Side-chain swaps in a minibinder designed against a protein tyrosine phosphatase

The target is a protein tyrosine phosphatase, or possibly one domain of it, from the PVC group of bacteria. The binding site spans several helices, a short strand and a proline-rich loop, and combines nonpolar side chains with exposed backbone and charged residues.

Target sequence: MVPLILFVCSGNTCRSPMAEALFRLALRPGAPWRAASAGLAAHAGGRACAEAVQAVAEAGGDLKGHSSQPVTEALLREAYAVIAMTPAQADQLIQRFPSVRDRLFLLRAFDPSSPLHAAVDDPFCGSIADYRRCRDLICEALPGLLTYLDRNAGETARSP

Starting minibinder sequence: EEEEEEEEEEEEIEKEFEDKTLDELQELAQELRAAVSSGDASPRAERRWFVAIRRLNRLLILAARAARQ

Here is the predicted structure of the unmutated complex.
């Protein structure tokens, strides 16, 4: 089974879908990862925000087929790693699902260029420029995340 | 044996890092990531980076929780 990387935000229509699509775009051919996203306060079946779709498309990704989903215990158990967009969301995940603690990461922790900015700010109700900033913050963290996953899990993936 | 040695090394590194502040860990993680990304890093440097990232992540979450109270 290809290990799952689960991106989590609140509504699963803006930040975590963008992270999911951009992560997929950044994968090298043959990479042993698959991606999904979910929301702590999401309803099933919602579309990604139009501005999120546009910002991702500009980077070469595709969000048009996204359908929102709530975070569930089953998704969290399936996930090899759970990536939160903000420290508050990470804290909520731990409160509701304590078993996730050791597999939960903040996306921005993988880009330490701004130690005081540990969150991808919510672009909701913002302009396309706000969504582009969100995209760029995600993209800046992805190389560190991928390096971490490839080097750390490469040891683990060879075990089974 | 190899897996057991890696666990022992990580515990040693975790003890080394337990007293570091958030700022110290951030700076260390930047240095270690640069080395790992270059492809010249030793296996120990990679393990130090893994531990630094995990600890940094935990401290950032704890700081956010404290700020909410």
């Amino acid at each position: 089974m290809v290990p799952l990387i689960l991106f989590v935000c609140s509504g699963n229509t803006c930040r975590s879908p963008m992270a999911e699509a951009l992560f997929r775009l950044a994968l090298r051919p043959g990479a042993p990862w698959r991606a999904a996203s979910a929301g702590l306060a999401a309803h099933a079946g919602g579309r990604a925000c139009a501005e999120a779709v546009q910002a991702v498309a500009e980077a070469g990704g595709d969000l048009k087929g996204h359908s929102s989903q709530p975070v569930t215990e089953a998704l969290l158990r399936e996930a090899y790693a759970v990536i939160a967009m903000t420290p508050a969301q990470a804290d909520q995940l731990i409160q509701r699902f304590p078993s996730v603690r050791d597999r939960l990461f903040l996306l921005r922790a993988f880009d330490p260029s701004s130690p005081l900015h540990a969150a991808v700010d919510d672009p909701f109700c913002g302009s396309i420029a706000d969504y582009r900033r969100c995209r760029d913050l995600i993209c800046e963290a992805l190389p560190g995340l991928l390096t971490y996953l490839d080097r750390n899990a490469g040891e683990t993936a060879r075990s089974p | 044996e190899e897996e057991e040695e890696e666990e022992e090394e990580e515990e040693e590194i975790e003890k080394e890092f337990e007293d570091k502040t958030l700022d110290e860990l951030q700076e260390l993680a930047q240095e270690l990531r640069a080395a790992v990304s270059s492809g010249d890093a030793s296996p120990r440097a990679e393990r130090r980076w893994f531990v630094a990232i995990r600890r940094l992540n935990r401290l950032l979450i704890l700081a956010a929780r404290a700020a909410r109270q």

The binder initially lays its third helix across the site, from target Tyr148 and Arg151 to target Pro87 and Asp91, while its second helix meets the loop around target Pro112. All structures and outcomes here are computed predictions, and none comes from a laboratory measurement.

(1) The first candidate has arginine in place of binder Leu56, and its predicted affinity trails that of the starting design. Leu56, on the third helix, only grazes target Ala109. The arginine variant cannot be placed reliably on the target, so there are no new contacts to explain the loss. Leucine stays.

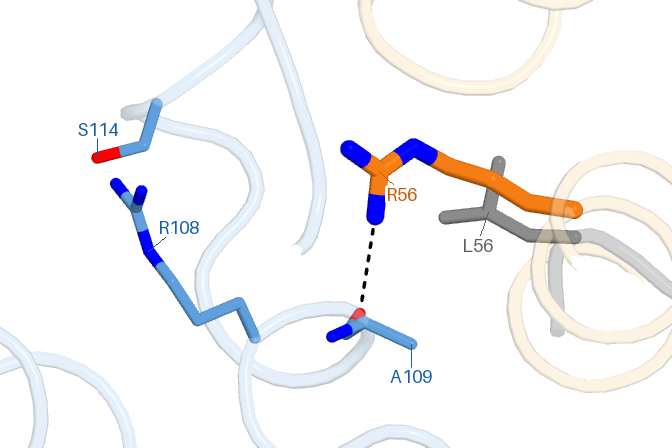
Arginine (orange) in place of binder Leu56 (gray), with target Arg108, Ala109 and Ser114 in blue. Each close-up shows one of several predicted models, with close polar atoms joined by dashes; the discussion ignores those that don't recur across predictions.

(2) Isoleucine in place of binder Phe50 is predicted to render the binder more potent at binding the target. Both side chains rest against target Tyr148, Arg151 and Asn152. Elsewhere, binder Arg54 gains a hydrogen bond to target Asn152, and binder Ala29 and Leu60 gain packing, while binder Arg33 and Ile61 lose contacts. The smaller side chain may let the helices settle more favorably. This candidate becomes the current lead.

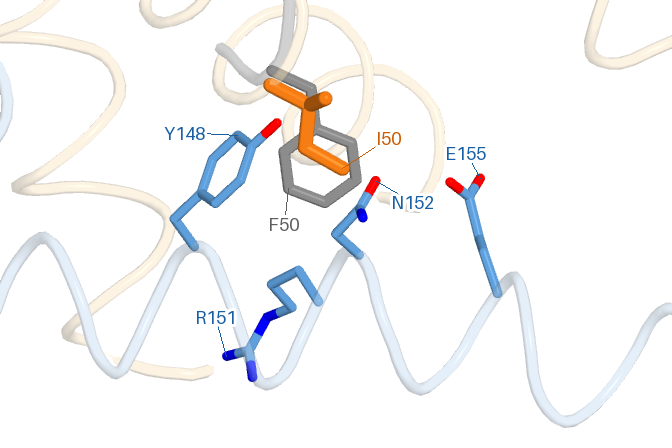
Isoleucine in place of binder Phe50, with target Tyr148, Arg151 and Asn152.

(3) With leucine in place of binder Glu3, the modelled complex is likely tighter than with the current lead. Neither residue, on the first helix, holds a steady contact with the target, and the only new feature is binder Arg58 approaching the like-charged target Arg101. The contacts do not explain the gain, but Leu3 is carried forward.

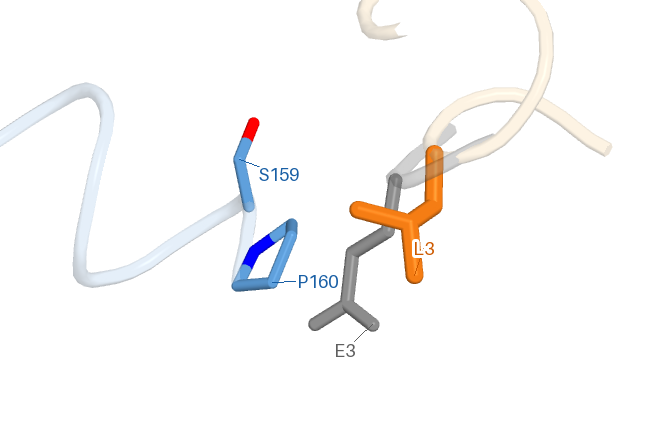
Leucine in place of binder Glu3, with target Ser159 and Pro160.

(4) Relative to the current lead, a candidate with arginine in place of binder Gln30 is expected to bind worse. Both residues pack against target Pro112 from the second helix, leaving no evident cause for the decline. The lead keeps Gln30.

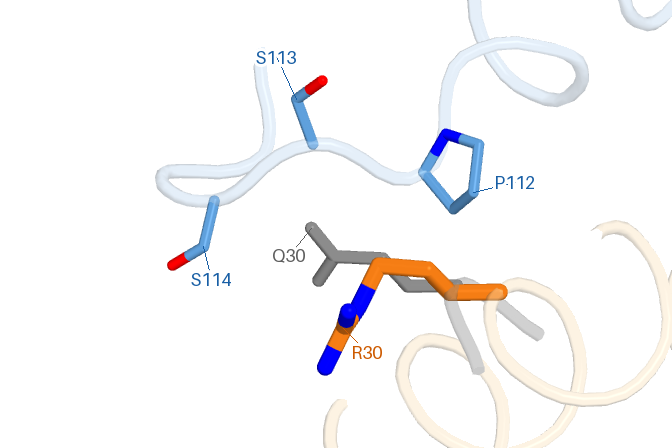
Arginine in place of binder Gln30, with target Pro112, Ser113 and Ser114.

(5) A variant with lysine in place of binder Arg58 and isoleucine in place of binder Leu60 is set against the current lead, and its predicted binding is inferior. Lys58 avoids the close approach to target Arg101. Leu60 touches target Leu106, Ala109, Leu116 and Ala118, whereas Ile60 reaches only the leucines. The reduced packing may outweigh any relief of charge repulsion, although neither swap is tested alone. Both are dropped.

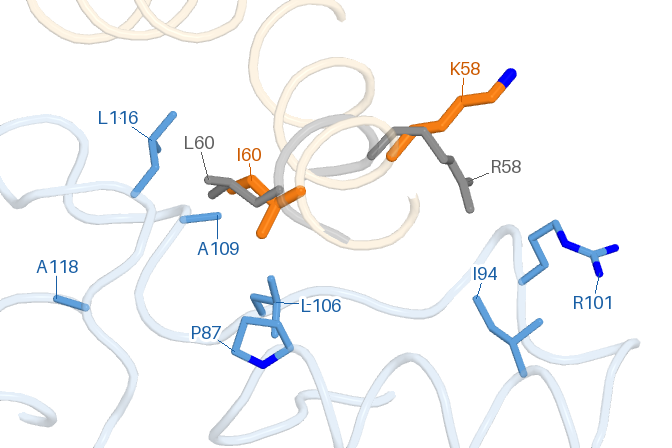
Lysine in place of binder Arg58 and isoleucine in place of binder Leu60, with target Arg101, Leu106, Ala109, Leu116 and Ala118.

(6) Phenylalanine in place of Arg33 on the binder: predicted binding is up against the current lead. Arg33 forms a salt bridge with target Asp111, while Phe33 lies against target Pro143, Gly144 and Thr147. Glycine leaves room on a helix surface for a flat ring, and covering this patch is plausibly worth more than the ion pair. Phe33 joins the lead.

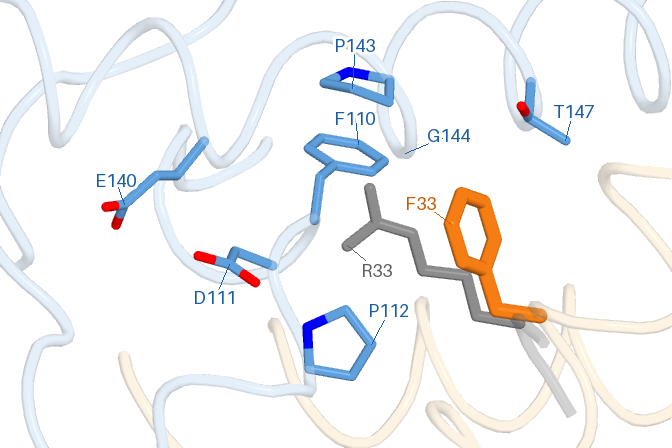
Phenylalanine in place of binder Arg33, with target Asp111, Pro143, Gly144 and Thr147.

(7) The computed affinity conferred by arginine in place of binder Gln30, together with glycine in place of binder Ala64, exceeds that of the current lead. Both positions lose most of their direct contact, the former with target Pro112 and Ser113 and the latter with target Pro87. Meanwhile, binder Trp49 reaches target Gly144 and binder Arg68 reaches target Ala88, as binder Leu60 leaves target Leu106. This suggests a small repositioning of the third helix. Arg30 alone is unfavorable in candidate 4, but the background has since changed, so neither swap can take sole credit. Both are kept.

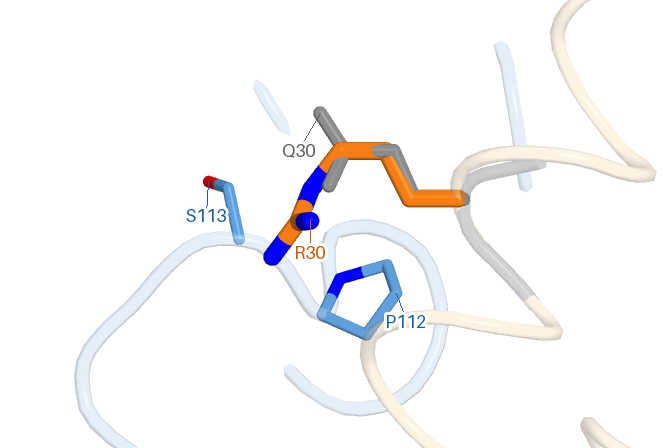
Arginine in place of binder Gln30, with target Pro112 and Ser113.

(8) Proline in place of binder Arg54 renders the binder less potent in predicted binding. Arg54 packs against target Tyr148 and hydrogen bonds to both it and target Asn152. Proline keeps only the packing, and binder Gln26 also loses its hold on target Pro112. The missing hydrogen bonds and proline's tendency to distort helices may both contribute. Arg54 stays.

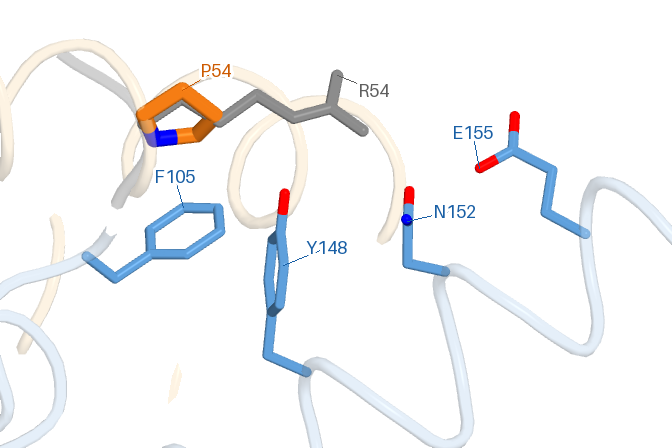
Proline in place of binder Arg54, with target Tyr148 and Asn152.

(9) The modelled complex with lysine in place of binder Phe33 is likely looser than with the current lead. Lysine touches target Pro112 and Gly144 but gives up target Pro143 and Thr147. Salt bridges from binder Glu6 to target Arg158 and from binder Arg47 to target Glu155 also disappear, and new contacts from binder Arg30 and Val36 apparently do not compensate. The patch seems to suit a ring better than either positive side chain, and Phe33 is retained.

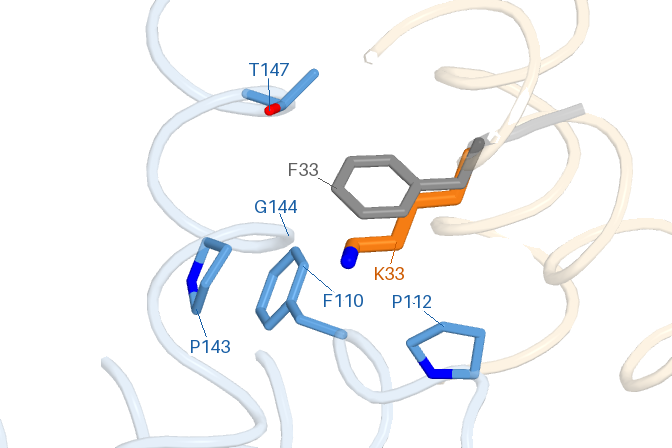
Lysine in place of binder Phe33, with target Pro112, Pro143, Gly144 and Thr147.

(10) Relative to the current lead, a candidate with lysine in place of binder Glu18 and proline in place of binder Arg54 is predicted to bind worse. Position 18 has no lasting target contact with either residue. Pro54 again lacks arginine's hydrogen bonds and now only brushes target Phe105 and Tyr148. Given candidate 8, proline is the likelier cause, and neither swap is adopted.

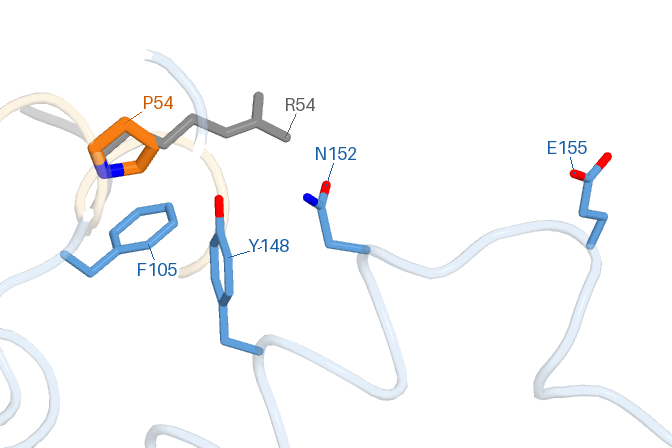
Proline in place of binder Arg54, with target Phe105, Tyr148 and Asn152.

(11) A variant with alanine in place of both binder Arg54 and binder Gly64 is set against the current lead, and its computed binding is far inferior. Ala54 has no side-chain hydrogen bonds and scarcely reaches target Tyr148. Ala64 restores packing against target Pro87, while binder Leu60 returns to target Leu106 and binder Arg68 leaves target Ala88, partly reversing the changes in candidate 7. Alanine favors helices, so lost or shifted contacts are a likelier cause than helix damage, though the share of each swap is unknown. Both are discarded.

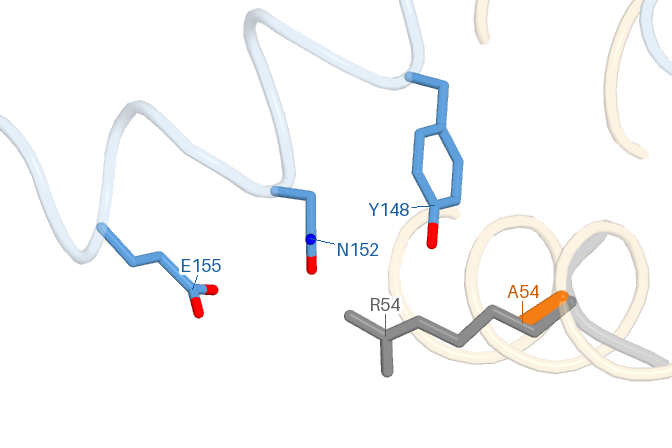
Alanine in place of binder Arg54, with target Tyr148, Asn152 and Glu155.

(12) Serine in place of Arg65 on the binder: predicted binding is down against the current lead. Arg65 packs against target Asp91 and forms a salt bridge with it, whereas serine offers only a hydrogen bond. Binder Arg68 also loses its bridge to the same aspartate, suggesting that this acidic spot is best served by long, positive side chains. Arg65 stays.

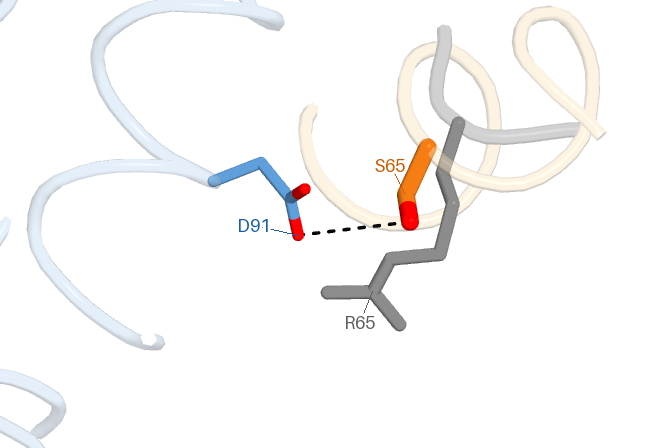
Serine in place of binder Arg65, with target Asp91.

(13) The predicted affinity conferred by aspartate in place of binder Glu2 and lysine in place of binder Arg54 roughly equals that of the current lead. Position 2 makes no persistent target contact before or after. Lys54 loses the hydrogen bonds to target Tyr148 and Asn152 but still packs against the tyrosine. Unless Asp2 masks a loss, a long, positive side chain may matter more here than those particular bonds. The lead is unchanged.

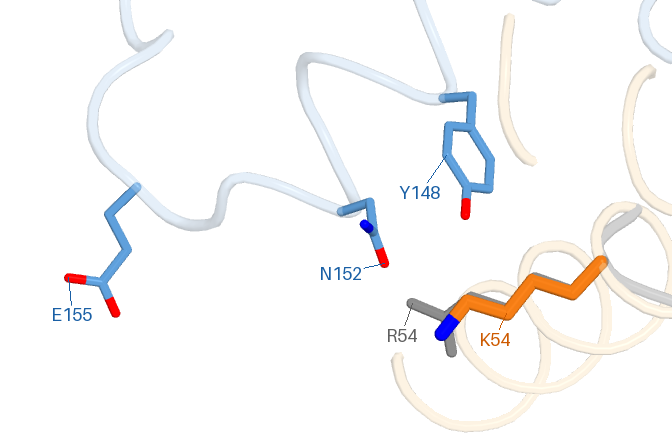
Lysine in place of binder Arg54, with target Tyr148, Asn152 and Glu155.

(14) Valine in place of binder Ile61 is predicted to render the binder far less potent at binding the target. Isoleucine spans target Ala90 and Leu106, but valine, one carbon smaller, reaches only Leu106. Binder Glu6 also loses its salt bridge to target Arg158, and binder Gln26 its hydrogen bond to target Pro112. A close fit here may therefore help to seat the whole binder. Ile61 is retained.

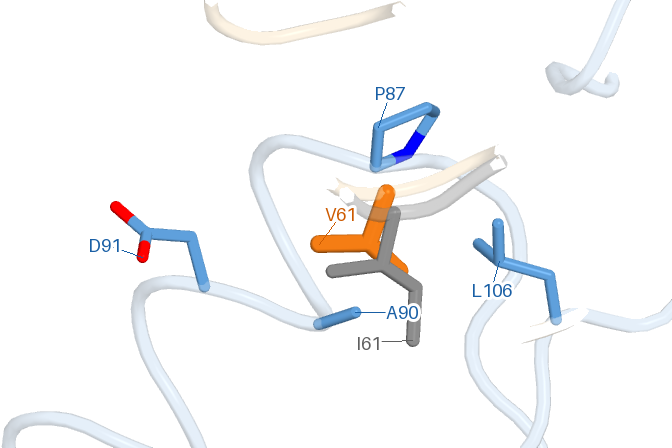
Valine in place of binder Ile61, with target Ala90 and Leu106.

(15) With valine in place of binder Gln26, the modelled complex is likely about as tight as with the current lead. Glutamine hydrogen bonds to the backbone of target Pro112 and packs against that residue and target Leu116. Valine instead lies against target Pro115 and Leu116, and binder Leu56 also reaches Pro115. Nonpolar contact seems to offset the lost hydrogen bond. The swap is not carried forward.

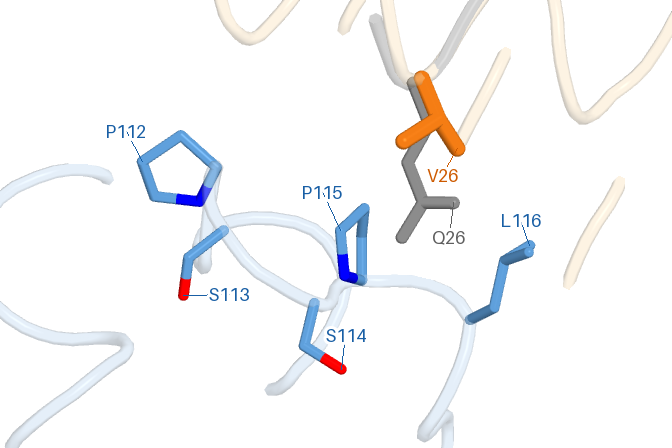
Valine in place of binder Gln26, with target Pro112, Pro115 and Leu116.

(16) Relative to the current lead, a candidate with proline in place of binder Asp23 is expected to bind about the same. Proline packs against target Leu116, which aspartate only skims. Binder Val36 gains contact with target Arg151 while binder Trp49 loses target Gly144, and these changes may cancel. Asp23 stays.

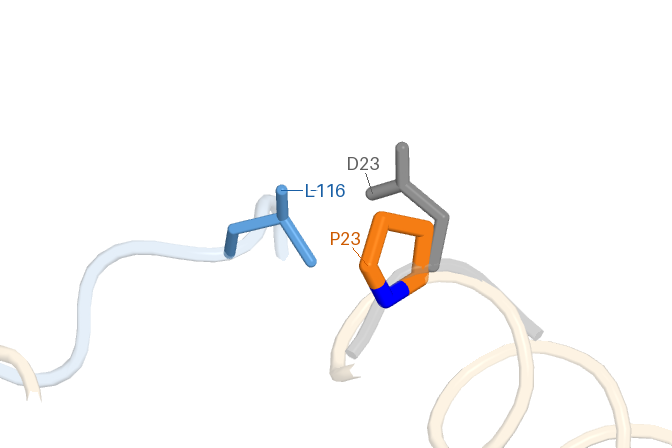
Proline in place of binder Asp23, with target Leu116.

The best design overall is candidate 7, which differs from the start by Leu3, Arg30, Phe33, Ile50 and Gly64. It is predicted to bind far better than the starting design, and its interface is modelled with confidence.

Final minibinder sequence: EELEEEEEEEEEIEKEFEDKTLDELQELARELFAAVSSGDASPRAERRWIVAIRRLNRLLILAGRAARQ

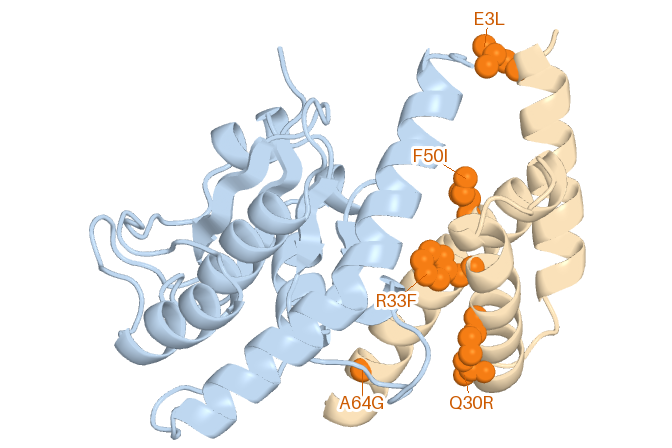
The final complex, with the target in pale blue, the binder in pale orange and the side chains that differ from the start as orange spheres.

The predictions favor a binder with closely fitted nonpolar side chains: isoleucine at 61 against target Ala90 and Leu106, isoleucine at 50 against target Tyr148 and Arg151, and phenylalanine at 33 over target Pro143, Gly144 and Thr147. Binder Trp49 and Ile53 also pack around target Tyr148, and binder Asn57 hydrogen bonds to the backbone of target Leu104 and Leu106, although no candidate varies these positions. Long, positive side chains are favored at binder 54, beside target Tyr148, and at binder 65, which joins binder Arg68 in pairing with target Asp91. Leu3 and the combination of Arg30 with Gly64 are favored for less clear reasons, while binder positions 23 and 26 tolerate the nonpolar swaps tried. On the binder, the predictions argue against shortening Ile61 or Arg65, placing a positive charge at 33, arginine at 56 or proline at 54, and combining Ala54 with Ala64 or Lys58 with Ile60.